# Mutating an antibody Fv against N-(5'-phosphoribosyl)anthranilate isomerase

The target is N-(5'-phosphoribosyl)anthranilate isomerase from Rhodobacterales.

Target sequence: MRLDRKAILSPCQTQWLDQVFSARAVAKGGVVRRAVRDTERMVGRAILASEVRRCGFHMVECGGQFIVICNDGEVQIVV

Starting Fv, numbered sequentially along each chain: VH: EVQLVQSGAEVKKPGESLKISCKASGYTFTRHYIGWVRQMPGKGLEWMGIIRPANLKARYSPSFQGQVTISADKSISTAYLQWSSLKASDTAMYYCARMRPPAPDNNYWGQGTLVTVSS VL: DIQMTQSPSSLSASVGDRVTITCQASQDVEIFLNWYQQKPGKAPKLLIYDATNLETGVPSRFSGSGSGTDFTLTISSLQPEDIATYYCQQILGIRKQTFGQGTKVEIK

Computed backbone of the complex, before any changes:
């Protein structure tokens, strides 16, 4: 997914995005879940995916949710 | 108010060690990356590397890999740049800058630390 | 490594002139390019982030354009306080960033 244009985010949108990358999640190599619907309403999947990629983290979509893995380790899909 | 305050200027001789600091305030230190930038006298900006304070993992530009150590101390919200053996070619201004995974990026810089290495 | 090449290396212009500075990336960096202003003895100051977005507090005479490999910083009407060196920076990956060599802007 390639980002060609990025709208300026409102303070509310910036704060929402900021919470995905909270210190607690990053410190633990933790997992953050966000509903696909909320993501599309707030910043759009392209912006979220771009920031996840830029951090070297991982993101998957499962069951109407985005799962952000705040860990730059290698990912293997077991099932 | 976000601030990055760097340690004072240094005058050193070749072969000496040095550790300079960048103290962050006004935000949650572990939510953002800290990067280091070199500027040799009369020259442009060079990206040296970055540290993620949340897990203390550092990454380096190929040009600086093995030449410096980037570290941080979460308990005092401070990042460090360190040399084990300075060279005259290390004479430069060194900046720290805050980087944030979501945009906007790099909008807070330290004031710079001048390092002079001469015989 | 992604190389960033600025043009010109220096320029001299009159107050009120339109000034353009270009930055070319050796690889596609999408929109992930910042512009900085640096005055002598001072830390760089962010002007434009993500190719086109004006940073808070930056005068509206500054604008950025481009995507991919070709980017432009424009000062619509040069002012005396705009004397500085300008740098582009690709930020495609937070771990691999590169500055252009800089463009020095002076007043005639």
């Amino acid at each position: 997914m390639r980002l060609d244009r990025k709208a300026i985010l409102s303070p509310c949108q910036t704060q929402w995005l900021d919470q995905v990358f909270s210190a607690r999640a990053v410190a633990k190599g933790g997992v953050v879940r966000r509903a696909v619907r909320d993501t599309e309403r707030m910043v759009g999947r392209a912006i979220l995916a771009s920031e996840v990629r830029r951090c070297g983290f991982h993101m998957v979509e499962c069951g109407g949710q985005f799962i952000v893995i705040c860990n730059d380790g290698e990912v293997q899909i077991v099932v | 108010e976000v601030q990055l305050v760097q340690s004072g200027a240094e005058v050193k001789k070749p072969g000496e060690s040095l550790k300079i600091s960048c103290k962050a305030s006004g935000y949650t230190f572990t939510r953002h990356y800290i990067g280091w930038v070199r500027q040799m006298p009369g020259k442009g900006l060079e990206w040296m590397g970055i540290i993620r304070p949340a897990n203390l993992k550092a990454r380096y530009s190929p040009s600086f890999q093995g030449q410096v150590t980037i570290s941080a101390d979460k308990s005092i919200s401070t990042a460090y740049l360190q040399w084990s053996s300075l060279k005259a070619s290390d004479t430069a201004m060194y900046y720290c800058a805050r980087m944030r995974p979501p945009a906007p990026d790099n909008n807070y810089w330290g004031q710079g630390t001048l390092v002079t290495v001469s015989s | 490594d992604i190389q960033m090449t600025q043009s010109p290396s220096s320029l001299s212009a009159s107050v009120g002139d339109r000034v353009t500075i270009t930055c070319q990336a050796s690889q596609d960096v999408e929109i992930f390019l910042n512009w900085y202003q640096q005055k002598p003895g001072k830390a760089p100051k962010l002007l434009i982030y993500d190719a086109t977005n004006l940073e808070t507090g930056v005068p509206s005479r500054f604008s950025g354009s481009g995507s991919g490999t070709d980017f432009t910083l424009t000062i619509s009407s040069l002012q005396p306080e705009d004397i500085a060196t300008y740098y582009c920076q690709q930020i495609l990956g937070i771990r691999k960033q590169t500055f252009g060599q800089g463009t020095k802007v002076e007043i005639k």

All structures here are predicted, and every statement about binding is computed from them rather than measured.

## Trial 1: VH P102D, VL I91K and VL R95S

Combining VH P102D with VL I91K and R95S sharply decreases predicted affinity. In the starting design, VH P102 in CDR-H3 rests against target L17, F21 and E51. In CDR-L3, the VL I91 backbone hydrogen-bonds to target R54, and VL R95 forms a salt bridge with target D72.

The variant cannot be placed reliably. A carboxylate beside leucine and phenylalanine is plausibly costly, but no single mutation can be blamed.

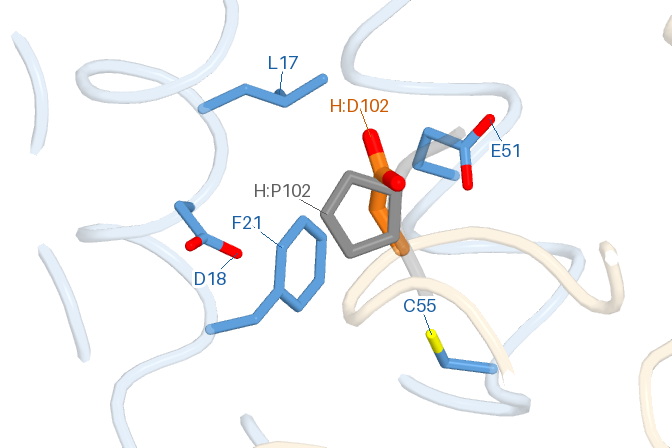
VH P102D overlaid on the earlier pose near target L17, F21 and E51, with the old side chain gray, the new one orange and target residues blue. These views use one predicted model apiece and draw its polar contacts as dashes; the text goes by what most predictions agree on, which may be fewer bonds.

## Trial 2: VH D105E

VH D105E, in CDR-H3, leaves predicted affinity about the same. The aspartate forms a salt bridge with target R54, whereas the longer glutamate finds no lasting partner. That bridge therefore seems to contribute little.

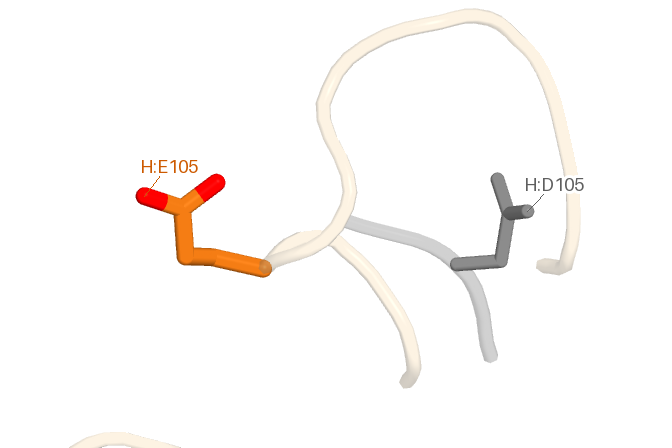
VH D105E, with the old binder overlaid on the new pose and no target residue near enough to draw.

## Trial 3: VH A103W

With VH A103W in CDR-H3, the modelled interaction is essentially unchanged. Alanine only grazes target K6 and E51. Tryptophan reaches target T14, but VH P101 loses its contact with target F21, so gain and loss may cancel.

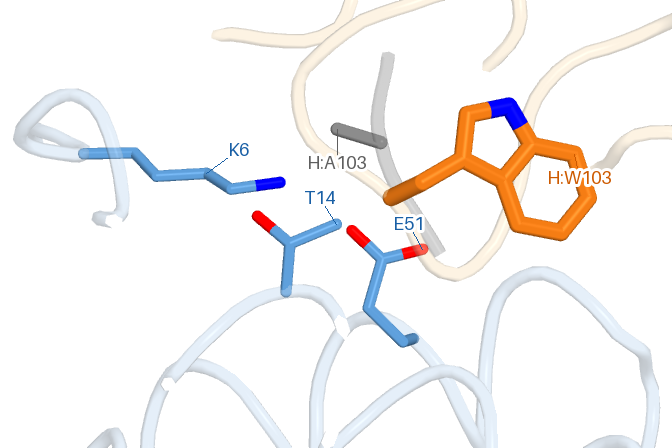
VH A103W with target K6, T14 and E51.

## Trial 4: VH Y33G, VH R52N and VL Y49L

VH Y33G, VH R52N and VL Y49L together make the modelled interaction far weaker. Beforehand, VH R52 in CDR-H2 lies against target V26 and F57, VH Y33 in CDR-H1 brushes target C55 and F57, and framework residue VL Y49 just reaches target I8.

No dependable pose emerges. Shrinking two side chains around target F57 may remove support there, although the mutations are not tested separately.

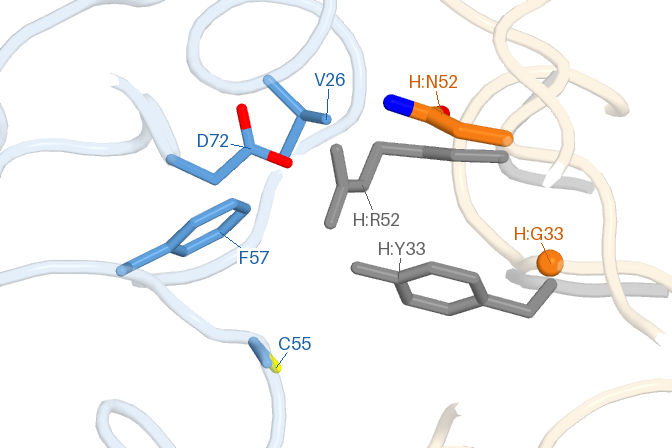
VH R52N and Y33G overlaid on the earlier pose, with target V26, C55, F57 and D72.

## Trial 5: VH R31K

The CDR-H1 mutation VH R31K is expected to make little difference. Arginine forms a salt bridge with target D18; lysine keeps the charge but settles against target S22, while VH P101 loses contact with target F21. This bridge also appears dispensable.

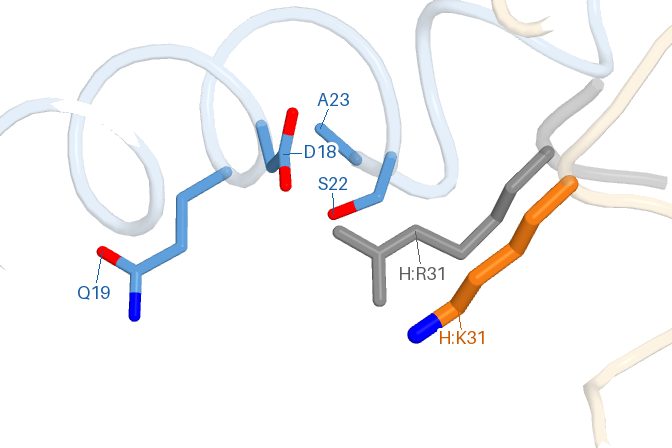
VH R31K beside target D18, Q19, S22 and A23.

## Trial 6: VH D105Y

Predicted affinity holds roughly level with VH D105Y. The salt bridge to target R54 disappears, and tyrosine makes no stable contact in its place. Elsewhere, hydrogen bonds form from VH Y33 to the target C55 backbone and from VH R52 to the backbone of target V26 and C70, without net benefit. Position 105 apparently need not be acidic.

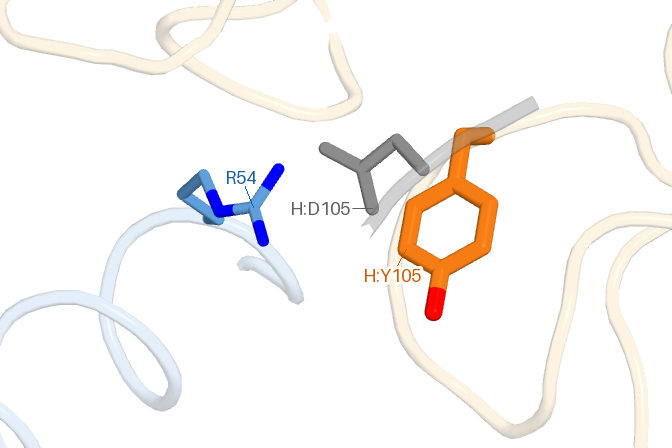
VH D105Y with target R54.

## Trial 7: VH A54L, VH K57Y and VL I31D

The combination of VH A54L, VH K57Y and VL I31D is expected to hurt. In the starting CDR-H2, VH A54 sits against target V26 and A27, and VH K57 pairs with target D72. VL I31 in CDR-L1 lies along target L3 through K6.

The variant's pose is uncertain. Crowding, a lost charge pair and lost hydrophobic contact are all possible causes. The starting design remains the running best.

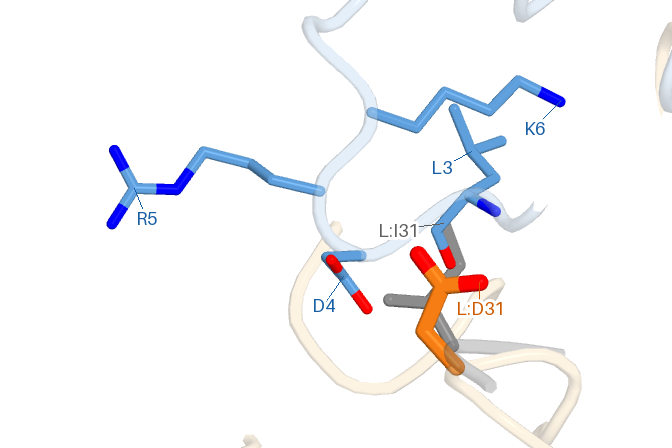
VL I31D overlaid on the earlier pose beside target L3, D4, R5 and K6.

## Trial 8: VH Y33W

With VH Y33W, the modelled interaction gets stronger, and this variant becomes the running best. Tyrosine only skims target C55 and F57, whereas tryptophan packs against F57. VH R52 also gains a hydrogen bond to the target C70 backbone. The larger indole ring probably fills space that tyrosine leaves open.

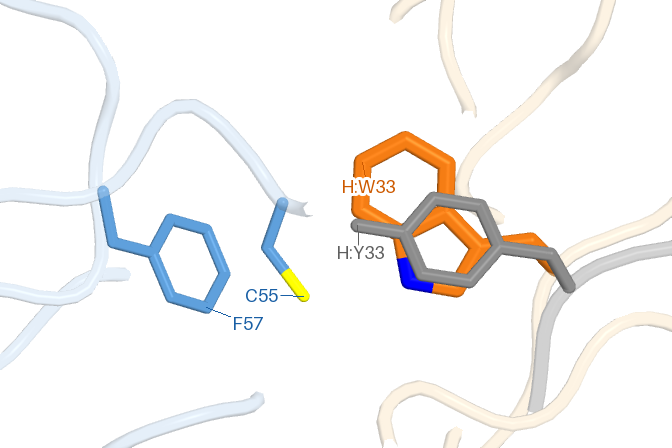
VH Y33W with target C55 and F57.

## Trial 9: VH R31D

Predicted affinity decreases when VH R31D is added. In the running best, the arginine now only grazes target S22; aspartate makes glancing contact with target R24 and A27 as the pose shifts.

VH P101 gains contact with target C55, and the VH P102 backbone bonds to target R54. However, VL D28 and E30 lose their hold on target R2, and VL E30 its bond to the target L3 backbone. The charge reversal may thus act indirectly, by repositioning the Fv.

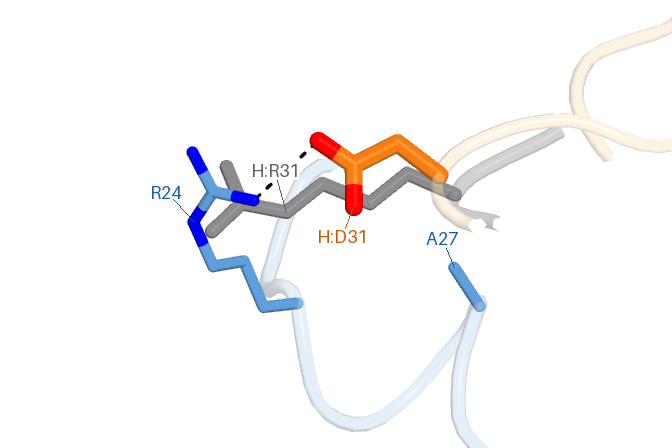
VH R31D near target R24 and A27, with the old binder overlaid on the new pose.

## Trial 10: VH P101V

VH P101V, in CDR-H3, increases predicted affinity and joins VH Y33W in the running best. Although the proline touches the target in the starting model, it has no lasting contact in the Y33W design. Valine packs against target F21 and C55, a nonpolar patch that seems to suit its branched side chain. In addition, VH R31 hydrogen-bonds to the target F21 backbone and VH P102 reaches target D18.

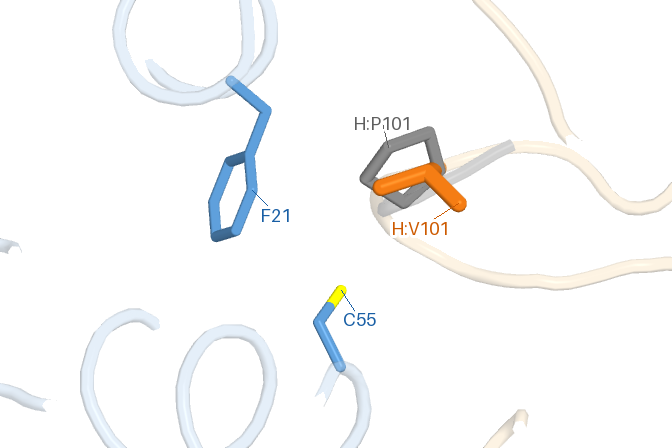
VH P101V with target F21 and C55.

## Trial 11: VL R95Y

VL R95Y, in CDR-L3, is expected neither to help nor to hurt, and is not kept. Tyrosine replaces the salt bridge to target D72 with a hydrogen bond and packing against the same residue. A neutral donor can apparently stand in for the positive charge.

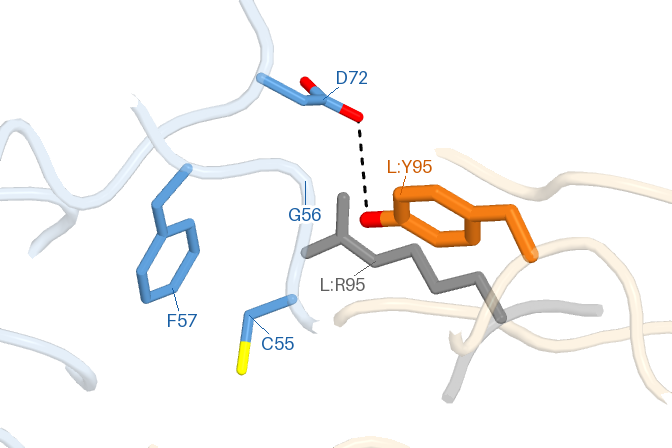
VL R95Y with target C55, G56, F57 and D72.

## Trial 12: VH R100K, VH D105E and VL L92Y

Together, VH R100K, VH D105E and VL L92Y strengthen the modelled interaction, and all three enter the running best. Neither VH position holds a stable target contact before or after. In CDR-L3, VL L92 only brushes target R53 and R54, while tyrosine lies against R53 and hydrogen-bonds to it through its own backbone.

The VH P104 backbone gains a bond to target R54, while VH R31 loses its bond to target F21 and VL E30 its salt bridge with target R53. An aromatic ring against arginine is a plausible source of the gain, but indirect effects of the VH mutations cannot be excluded.

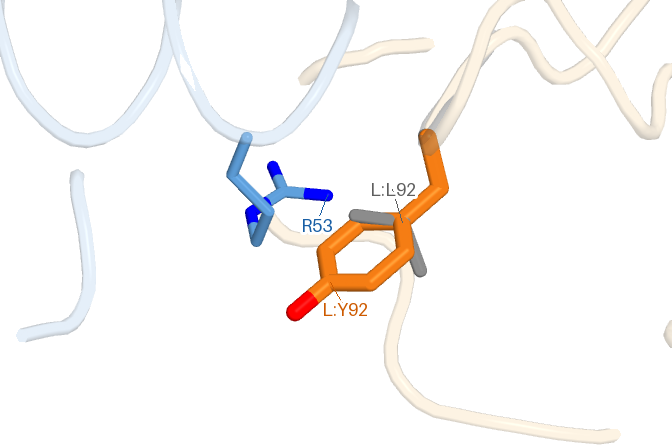
VL L92Y with target R53.

## Trial 13: VH P102G

The modelled interaction gets much weaker with VH P102G. Proline nestles against target L17, D18, F21 and E51, whereas glycine scarcely reaches target F21, E51 and C55. Contacts from VH A54 to target A27 and VH V101 to target C55 vanish, as does the bond from VH P104 to target R54. The ring probably both fills this site and stiffens CDR-H3.

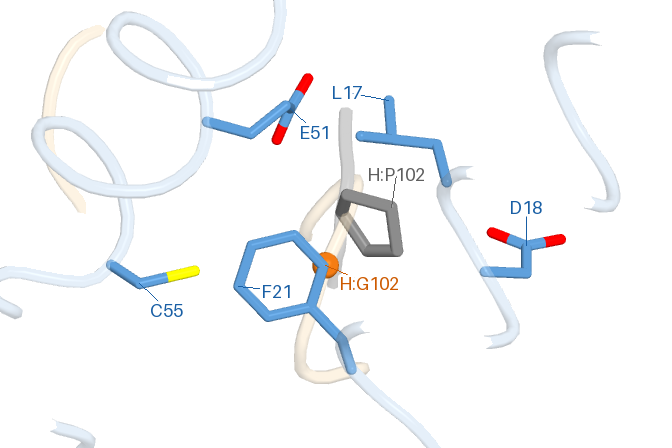
VH P102G with target L17, D18, F21, E51 and C55.

## Trial 14: VL D50N

VL D50N, in CDR-L2, decreases predicted affinity. The aspartate, paired with target K6 at the start, forms a salt bridge with target R54 in the running best. Asparagine makes no lasting contact, and VH P104 also loses its hold on target R54.

New salt bridges from VH K100 to target D18 and VH E105 to target R54 do not compensate. Since the side chain hardly changes size, its charge is probably what matters.

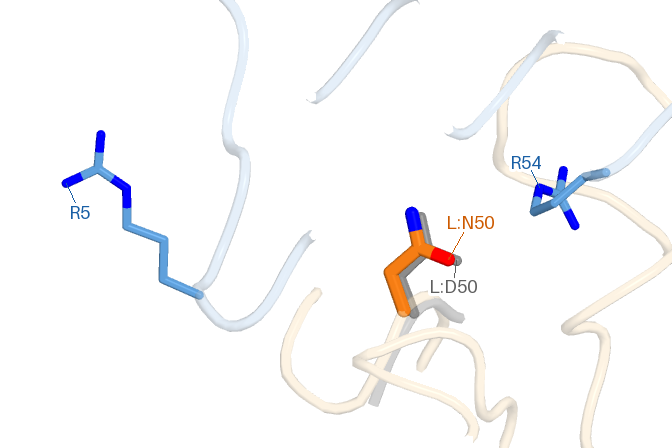
VL D50N with target R5 and R54.

## Trial 15: VL I31V

The CDR-L1 mutation VL I31V is expected to hurt, so the running best stands. Isoleucine lies against target L3 and D4, while the shorter valine meets target R5 instead. VH R31 gains a hydrogen bond to target S22, but VH P104 loses its bond to target R54. Isoleucine's extra carbon may help seat the target's N-terminal loop.

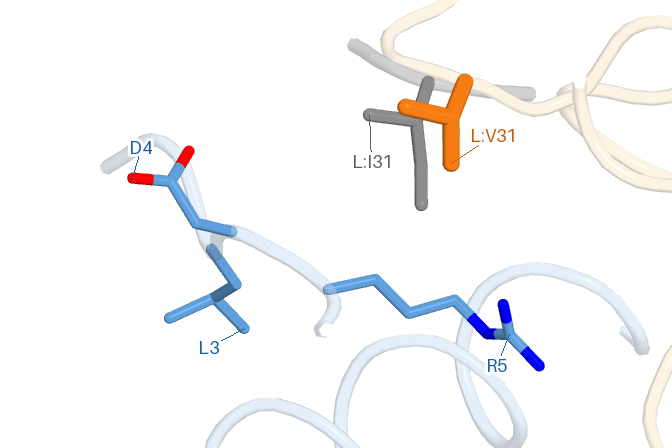
VL I31V with target L3, D4 and R5.

## The final design

The overall best is the design from trial 12, carrying VH Y33W, R100K, P101V and D105E with VL L92Y. Its predicted affinity is far higher than that of the start, and its interface is modelled with moderate confidence.

Final sequence: VH: EVQLVQSGAEVKKPGESLKISCKASGYTFTRHWIGWVRQMPGKGLEWMGIIRPANLKARYSPSFQGQVTISADKSISTAYLQWSSLKASDTAMYYCARMKVPAPENNYWGQGTLVTVSS VL: DIQMTQSPSSLSASVGDRVTITCQASQDVEIFLNWYQQKPGKAPKLLIYDATNLETGVPSRFSGSGSGTDFTLTISSLQPEDIATYYCQQIYGIRKQTFGQGTKVEIK

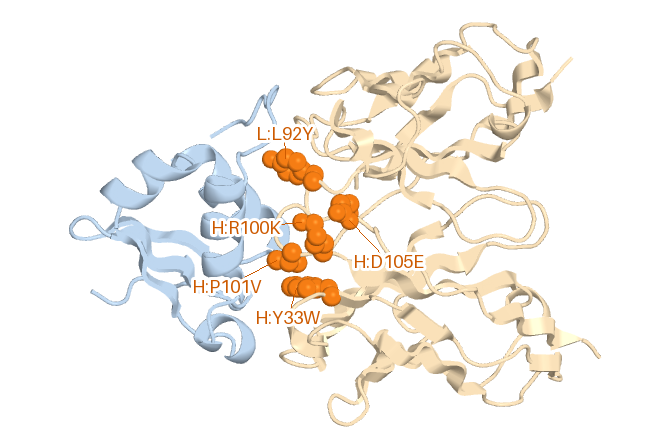
The whole final complex, with the target pale blue, the binder pale orange and side chains that differ from the start as orange spheres.

## What this target wants from a binder

The predictions favor nonpolar packing around target L17, F21, C55 and F57: tryptophan at VH 33, valine at VH 101 and proline at VH 102. Alongside them, VH R52 contacts target F57 and bonds to the target backbone.

Around target R53 and R54, they favor an acid at VL 50 and backbone hydrogen bonds from CDR-H3 and CDR-L3. Aromatic VL F32 and Y92 also pack here, though the tyrosine's own contribution is not isolated. The target's N-terminal loop prefers isoleucine to valine at VL 31, with acidic VL D28 and E30 beside target R2. Target D72 is met by basic VH K57, VH R59 and VL R95, the last replaceable by tyrosine.

The models tolerate the substitutions tried at VH 103 and 105, and lysine at VH 31. They disfavor glycine at VH 102, aspartate at VH 31, neutralizing VL 50 and shortening VL 31.